The starting design is a 90-residue minibinder that lays its third and fourth helices against its target, a bacterial four helix bundle protein.

Target sequence: MHNFKELKIWQKAIKVAEQVYILSSRFPSEEKYGLISQIRRSAISIPSNIAEGAGRNTNGEFKNFLGIANGSTNELCTQLIISEHLKLISEENIKPIINDLMEIQKMNFTLIKKFTN

Starting binder: MTKKEQLLKLVEELVKLKIKEVENGYKEEDAEKVRAKEVEIAKAIEDEEEYLFVLRQLVKMAGKEENDLKRRGIFGTALGIIIARKKLQQ

The binder's L52, L55, V59, F75, A78, L79 and I82 cover a largely nonpolar patch around target L35, I81, I82, H85 and L86. Beside it, binder D68 forms a salt bridge with target R41, while binder R71 and R72 pair with target E75.

Every structure and binding outcome here is a computed prediction, with nothing measured. Each trial makes replacements in the incumbent, the best binder so far.

## Trial 1: L52M

Binder L52, on helix 3, rests against target L86. With L52M, predicted affinity improves over the starting design, and this variant becomes the incumbent. Methionine touches the same leucine, so its longer, more flexible chain may simply fit there more comfortably.

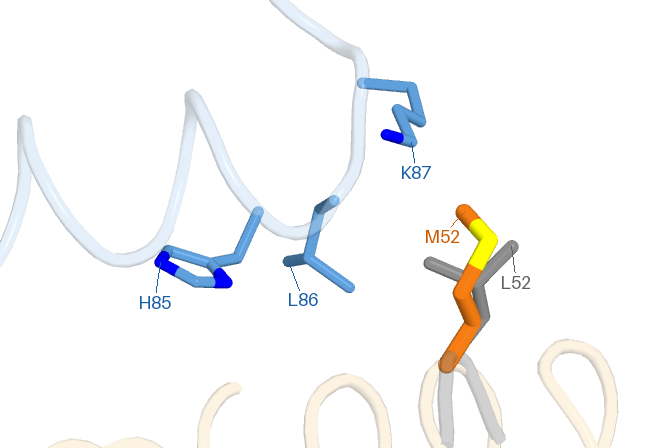
L52M near target H85, L86 and K87, with the old side chain gray, the new one orange and target residues blue. Dashes in these pictures mark polar contacts in a single prediction; the text counts only contacts that most of the models share.

## Trial 2: G63S and A78G

Binder G63, on helix 3, grazes target Q38, and A78, on helix 4, meets target I82. The predicted effect of the pair is stronger binding, so both are carried forward.

Serine hydrogen bonds to the backbone of target Y33 and nestles against G34 in the same loop. Glycine hardly reaches target I82, and binder F75 loses its contact there. The new hold on the loop plausibly explains the gain, though neither replacement is tested alone.

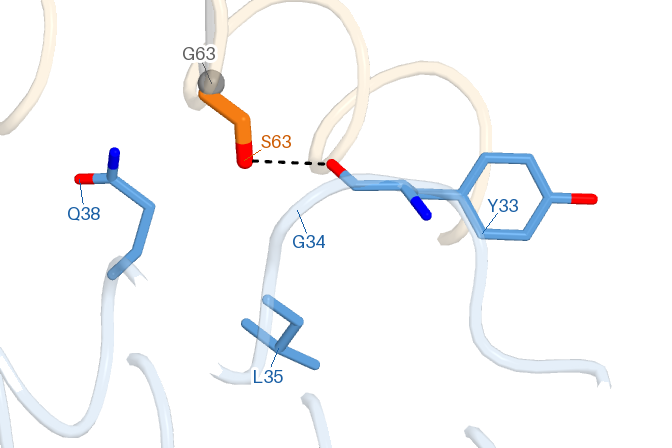
G63S beside target Y33, G34, L35 and Q38.

## Trial 3: V59L

On helix 3, V59 sits against target Y33 and L35. When it comes to V59L, modeled binding gets much worse, and valine stays. Leucine keeps those partners and also reaches target I82 and L86, while binder M52 loses a contact with target K87. The extra bulk may disturb an already snug fit.

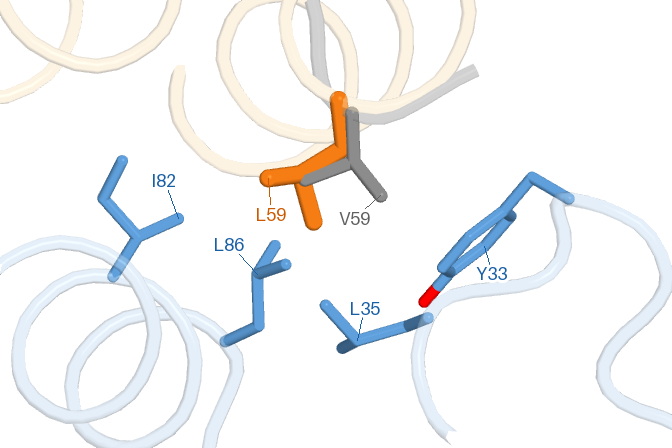
V59L among target Y33, L35, I82 and L86.

## Trial 4: Y51H and K86E

Binder Y51, on helix 3, leans on target H85 and hydrogen bonds to it, while K86, on helix 4, has no lasting target contact. Predicted affinity improves, and both replacements join the incumbent.

Histidine keeps the hydrogen bond with a smaller ring, and glutamate finds no steady partner. The contacts do not explain the gain or show which replacement supplies it.

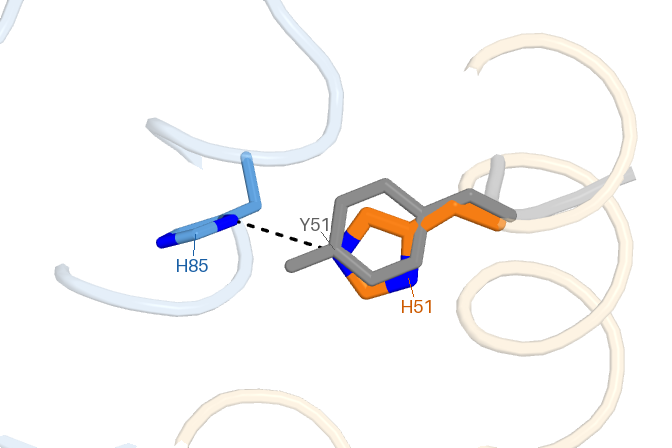
Y51H next to target H85.

## Trial 5: S63G and G78A

These replacements restore the starting residues where S63 holds target Y33 and G34, and G78 skims target I82. The expected effect is weaker binding, so the incumbent stands. Alanine regains contact with target I82, but the backbone hydrogen bond to the loop disappears. This agrees with trial 2, again without separating the two positions.

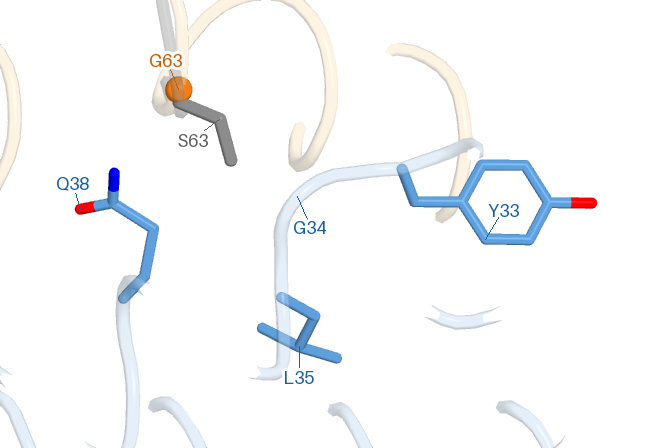
S63G beside target Y33, G34, L35 and Q38.

## Trial 6: F75L and L79F

On helix 4, F75 lies against target L35, Q38 and Q79, and L79 against target I81. With the two residue types exchanged, modeled binding gets far worse, and neither replacement is kept.

F79 still meets target I81. L75 touches target E75 and Q79 but misses L35 and Q38, and binder R71 loses its hydrogen bond to Q38. A ring one turn along the helix apparently cannot stand in for the one at 75.

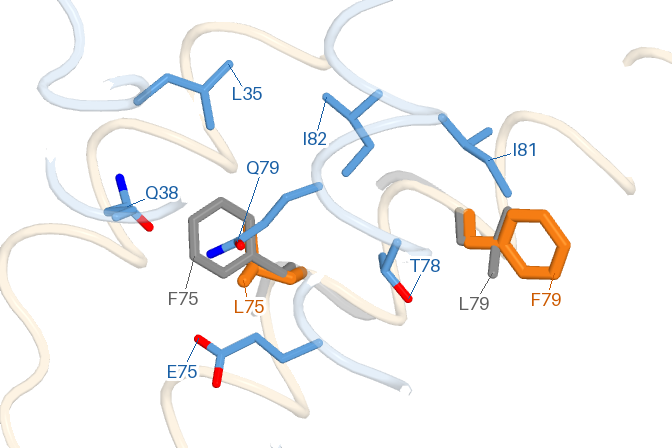
F75L and L79F with target L35, Q38, E75, Q79 and I81.

## Trial 7: L55T and R72T

L55, on helix 3, covers target H85 and L86. R72, on helix 4, lies along target G71, hydrogen bonds to S72 and forms a salt bridge with E75. Predicted affinity falls sharply, and the pair is dropped.

The variant cannot be placed reliably on the target. Threonine is probably too short for either job, and it lacks arginine's charge.

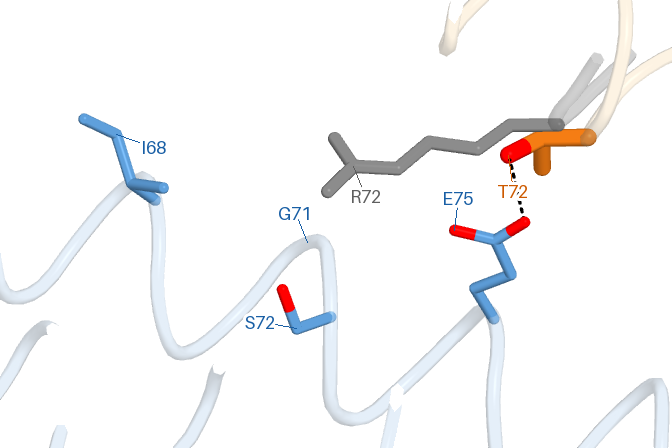
R72T with target I68, G71, S72 and E75.

## Trial 8: L55G and K60L

Both positions are on helix 3, where L55 contacts target H85 and L86 and K60 just brushes target Y33. The predicted effect is much weaker binding, leaving the incumbent in place.

No trustworthy bound arrangement emerges. Glycine removes a nonpolar side chain and tends to loosen helices, which makes it the natural suspect, although K60L may contribute.

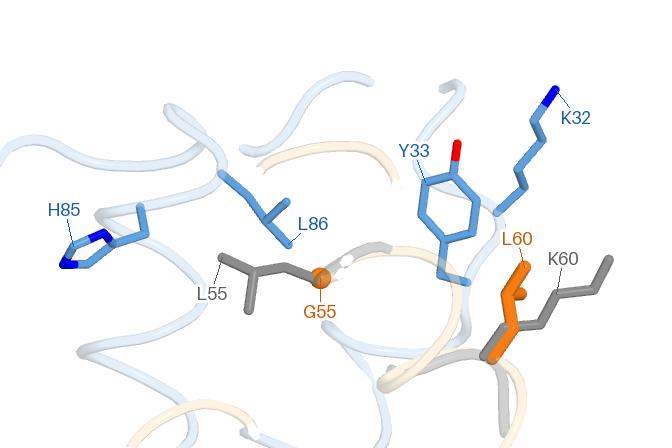
L55G and K60L laid onto the incumbent's pose, near target K32, Y33, H85 and L86.

## Trial 9: R56H and S63F

From helix 3, R56 rests on target Y33, while S63 bonds to that residue's backbone and touches G34. For this pair, computed binding gets much worse, and both are discarded.

Histidine only grazes target E31 and L86. F63 contacts target Y33, G34 and Q38, and binder F75 picks up target I82, but serine's hydrogen bond is gone. The added nonpolar contact seems a poor trade for the earlier hold on Y33.

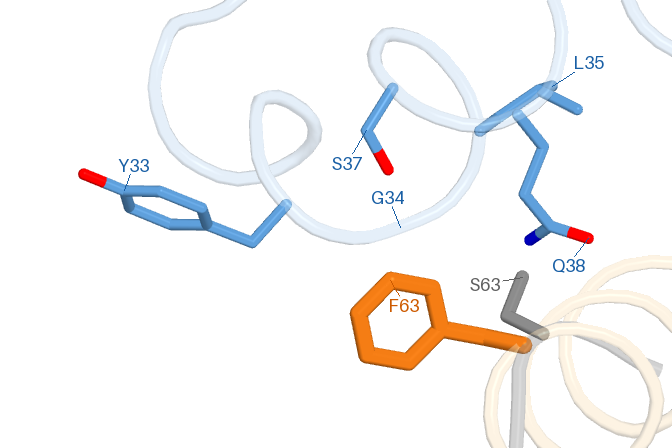
S63F beside target Y33, G34, L35, S37 and Q38.

## Trial 10: L55I and L79A

Binder L55 spans target H85 and L86, and binder L79 meets target I81. Predicted affinity drops far below the incumbent's, so both leucines stay.

Isoleucine keeps only target L86, and alanine leaves I81 for a faint touch on target I82. Binder F75 gains target I82, but M52 loses target K87 and R72 its bond to target S72. Both leucine's shape and its reach may matter on this patch.

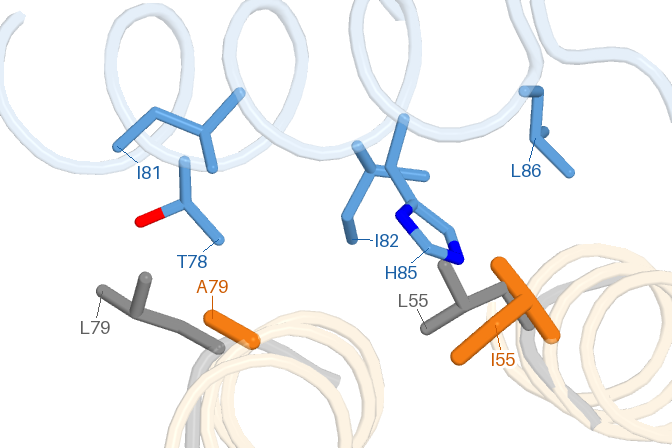
L55I and L79A with target T78, I81, I82, H85 and L86.

## Trial 11: R71Y and F75S

R71, on helix 4, pairs with target E75 and hydrogen bonds to Q38, close to the target's similarly charged R41. F75 covers target L35, Q38 and Q79. Binding is expected to become far weaker, and the variant is set aside.

Its position on the target is uncertain. Removing a salt bridge and a broad nonpolar ring together probably leaves helix 4 poorly anchored.

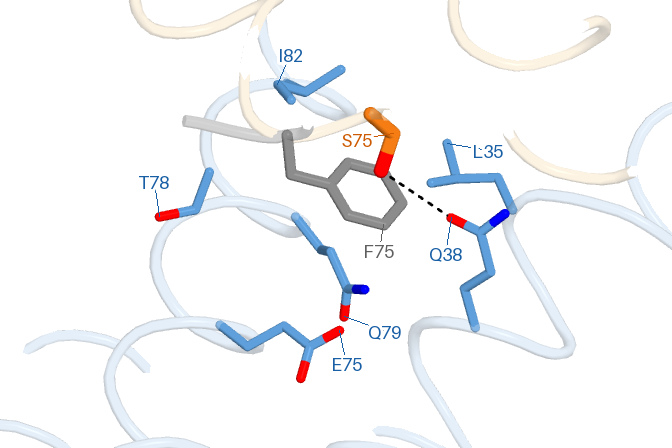
F75S with target L35, Q38, E75, T78, Q79 and I82.

## Trial 12: R71K and F75W

Here lysine replaces the arginine that links target Q38 and E75, and tryptophan replaces the ring on target L35, Q38 and Q79. Modeled binding gets worse, and the incumbent remains.

Tryptophan keeps those ring contacts, adds target I82 and hydrogen bonds to Q38. Lysine loses arginine's salt bridge and hydrogen bond yet stays near target R41. That cost may outweigh anything tryptophan offers, but the larger ring is untested alone.

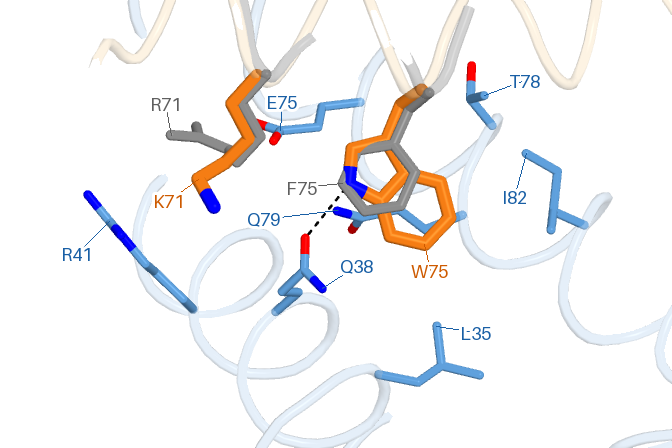
F75W and R71K among target L35, Q38, R41, E75, Q79 and I82.

## Trial 13: H51N and R71Q

Binder H51 hydrogen bonds to target H85, and R71 engages target Q38 and E75. Predicted affinity is greatly diminished, so neither replacement is kept.

Asparagine scarcely reaches H85. Glutamine hydrogen bonds to target R41 but gives up Q38 and E75, and binder R72 slips off target G71. Relieving the repulsion from R41 apparently does not repay these losses.

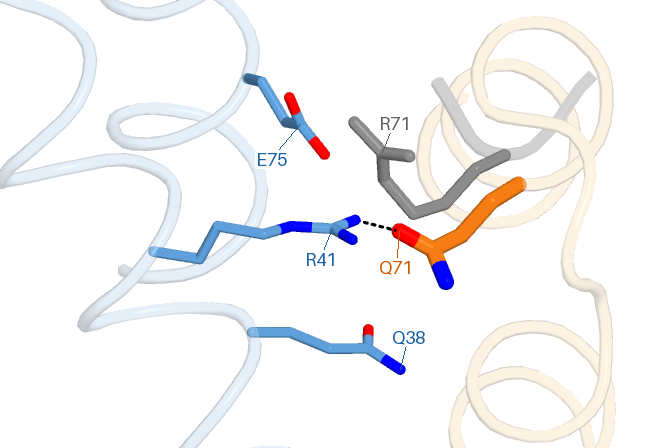
R71Q near target Q38, R41 and E75.

## Trial 14: R72Y and F75L

R72 holds target G71, S72 and E75, a helical turn from where F75 meets target L35, Q38 and Q79. The computed effect is much weaker binding, and the incumbent is unchanged.

There is no dependable complex to inspect. Tyrosine cannot form arginine's salt bridge and leucine offers less surface than phenylalanine, so either could be responsible.

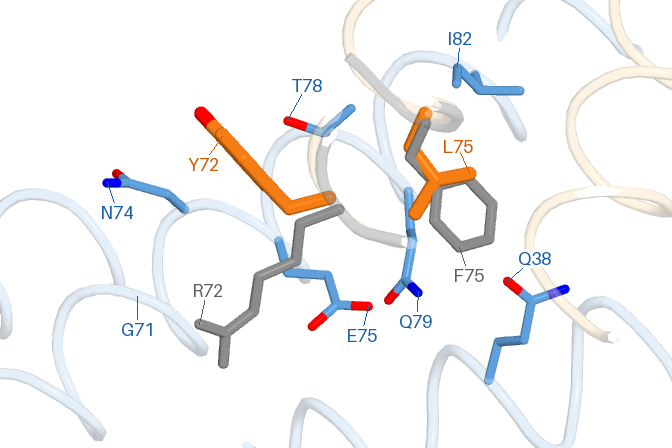
F75L and R72Y with target Q38, G71, N74, E75 and Q79.

## Trial 15: G78V

G78, on helix 4, makes only glancing contact with target I82. When it comes to G78V, modeled binding gets far worse, so glycine stays.

Valine and binder F75 now both contact target I82, and S63 gains a backbone hydrogen bond with target Q38, while R72 loses its bond to target S72. A branched side chain may crowd the spot and shift how helix 4 sits, despite the added contacts.

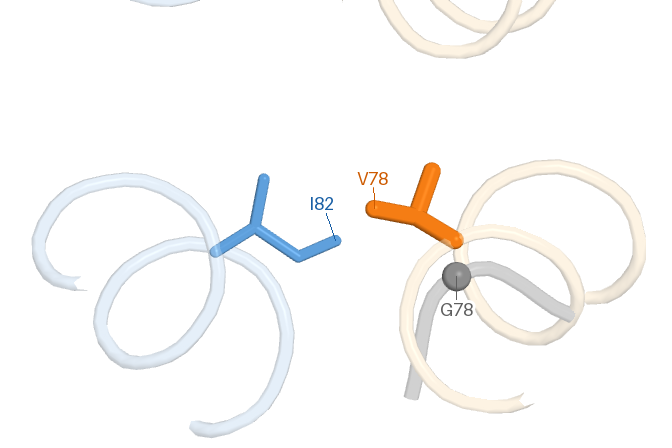
G78V facing target I82.

## Trial 16: M52R and D68A

M52 lies across target L86 and K87, and D68, on helix 4, forms the salt bridge with target R41. Predicted affinity declines, and the pair is not adopted.

Arginine keeps L86 but loses K87, alanine has no steady partner, and binder R72 loses target G71. Both replacements make the binder more positive near positive target residues, a plausible source of the decline.

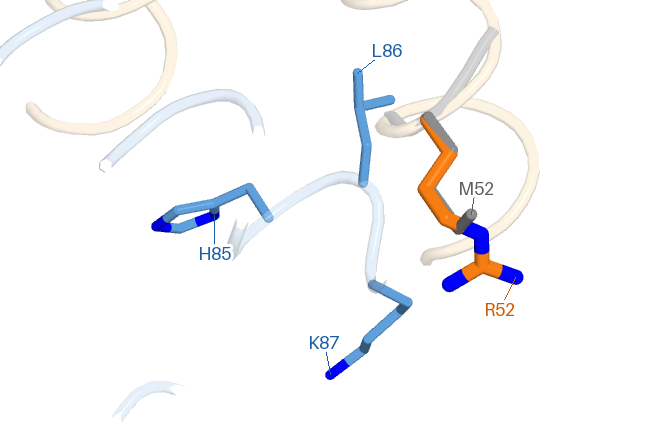
M52R near target H85, L86 and K87.

## Trial 17: F75H and I82Q

On helix 4, F75 contacts target L35, Q38 and Q79, and the binder's own I82 rests on target H85. The predicted effect is far weaker binding, so the incumbent holds.

How this variant would dock is unclear. Both replacements put polar groups where nonpolar ones met the target, and burying them probably costs more.

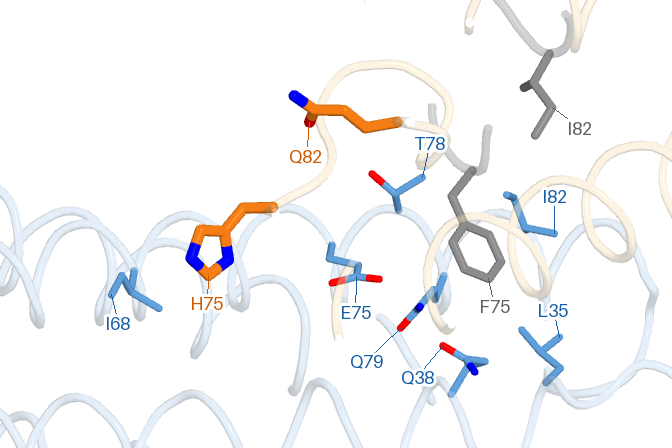
F75H and I82Q laid onto the incumbent's pose, with target L35, Q38, E75, Q79 and I82.

## The resulting design

The best design overall comes from trial 4. It carries Y51H, L52M, G63S, A78G and K86E, and is predicted to bind far better than the start, with a confidently modeled interface.

Final binder: MTKKEQLLKLVEELVKLKIKEVENGYKEEDAEKVRAKEVEIAKAIEDEEEHMFVLRQLVKMASKEENDLKRRGIFGTGLGIIIAREKLQQ

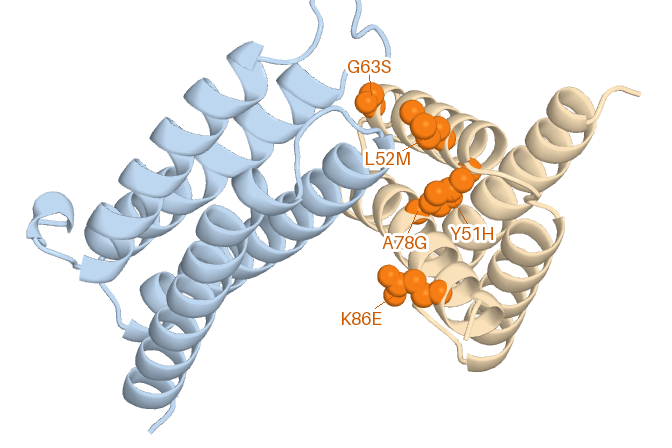
The final complex, with the target pale blue, the binder pale orange and side chains that differ from the start as orange spheres.

## What this target wants

The predictions favor a closely fitted nonpolar center: binder F75 against target L35, Q38 and Q79, L55 against H85 and L86, and L79 against I81. Methionine at binder position 52 and isoleucine at 82 extend that cover. Size appears to matter, with valine preferred over leucine at 59 and glycine over valine at 78.

Around that center, they favor well-matched polar groups: arginines at 71 and 72 for target E75, aspartate at 68 for target R41, serine at 63 for the target's Y33 backbone, and histidine at 51 for target H85. Most of these preferences come from paired replacements, so individual contributions remain uncertain.

The predictions argue against making the central side chains shorter or polar, giving up the salt bridges, or adding bulk at 59 and 78, where extra contact comes with much weaker modeled binding.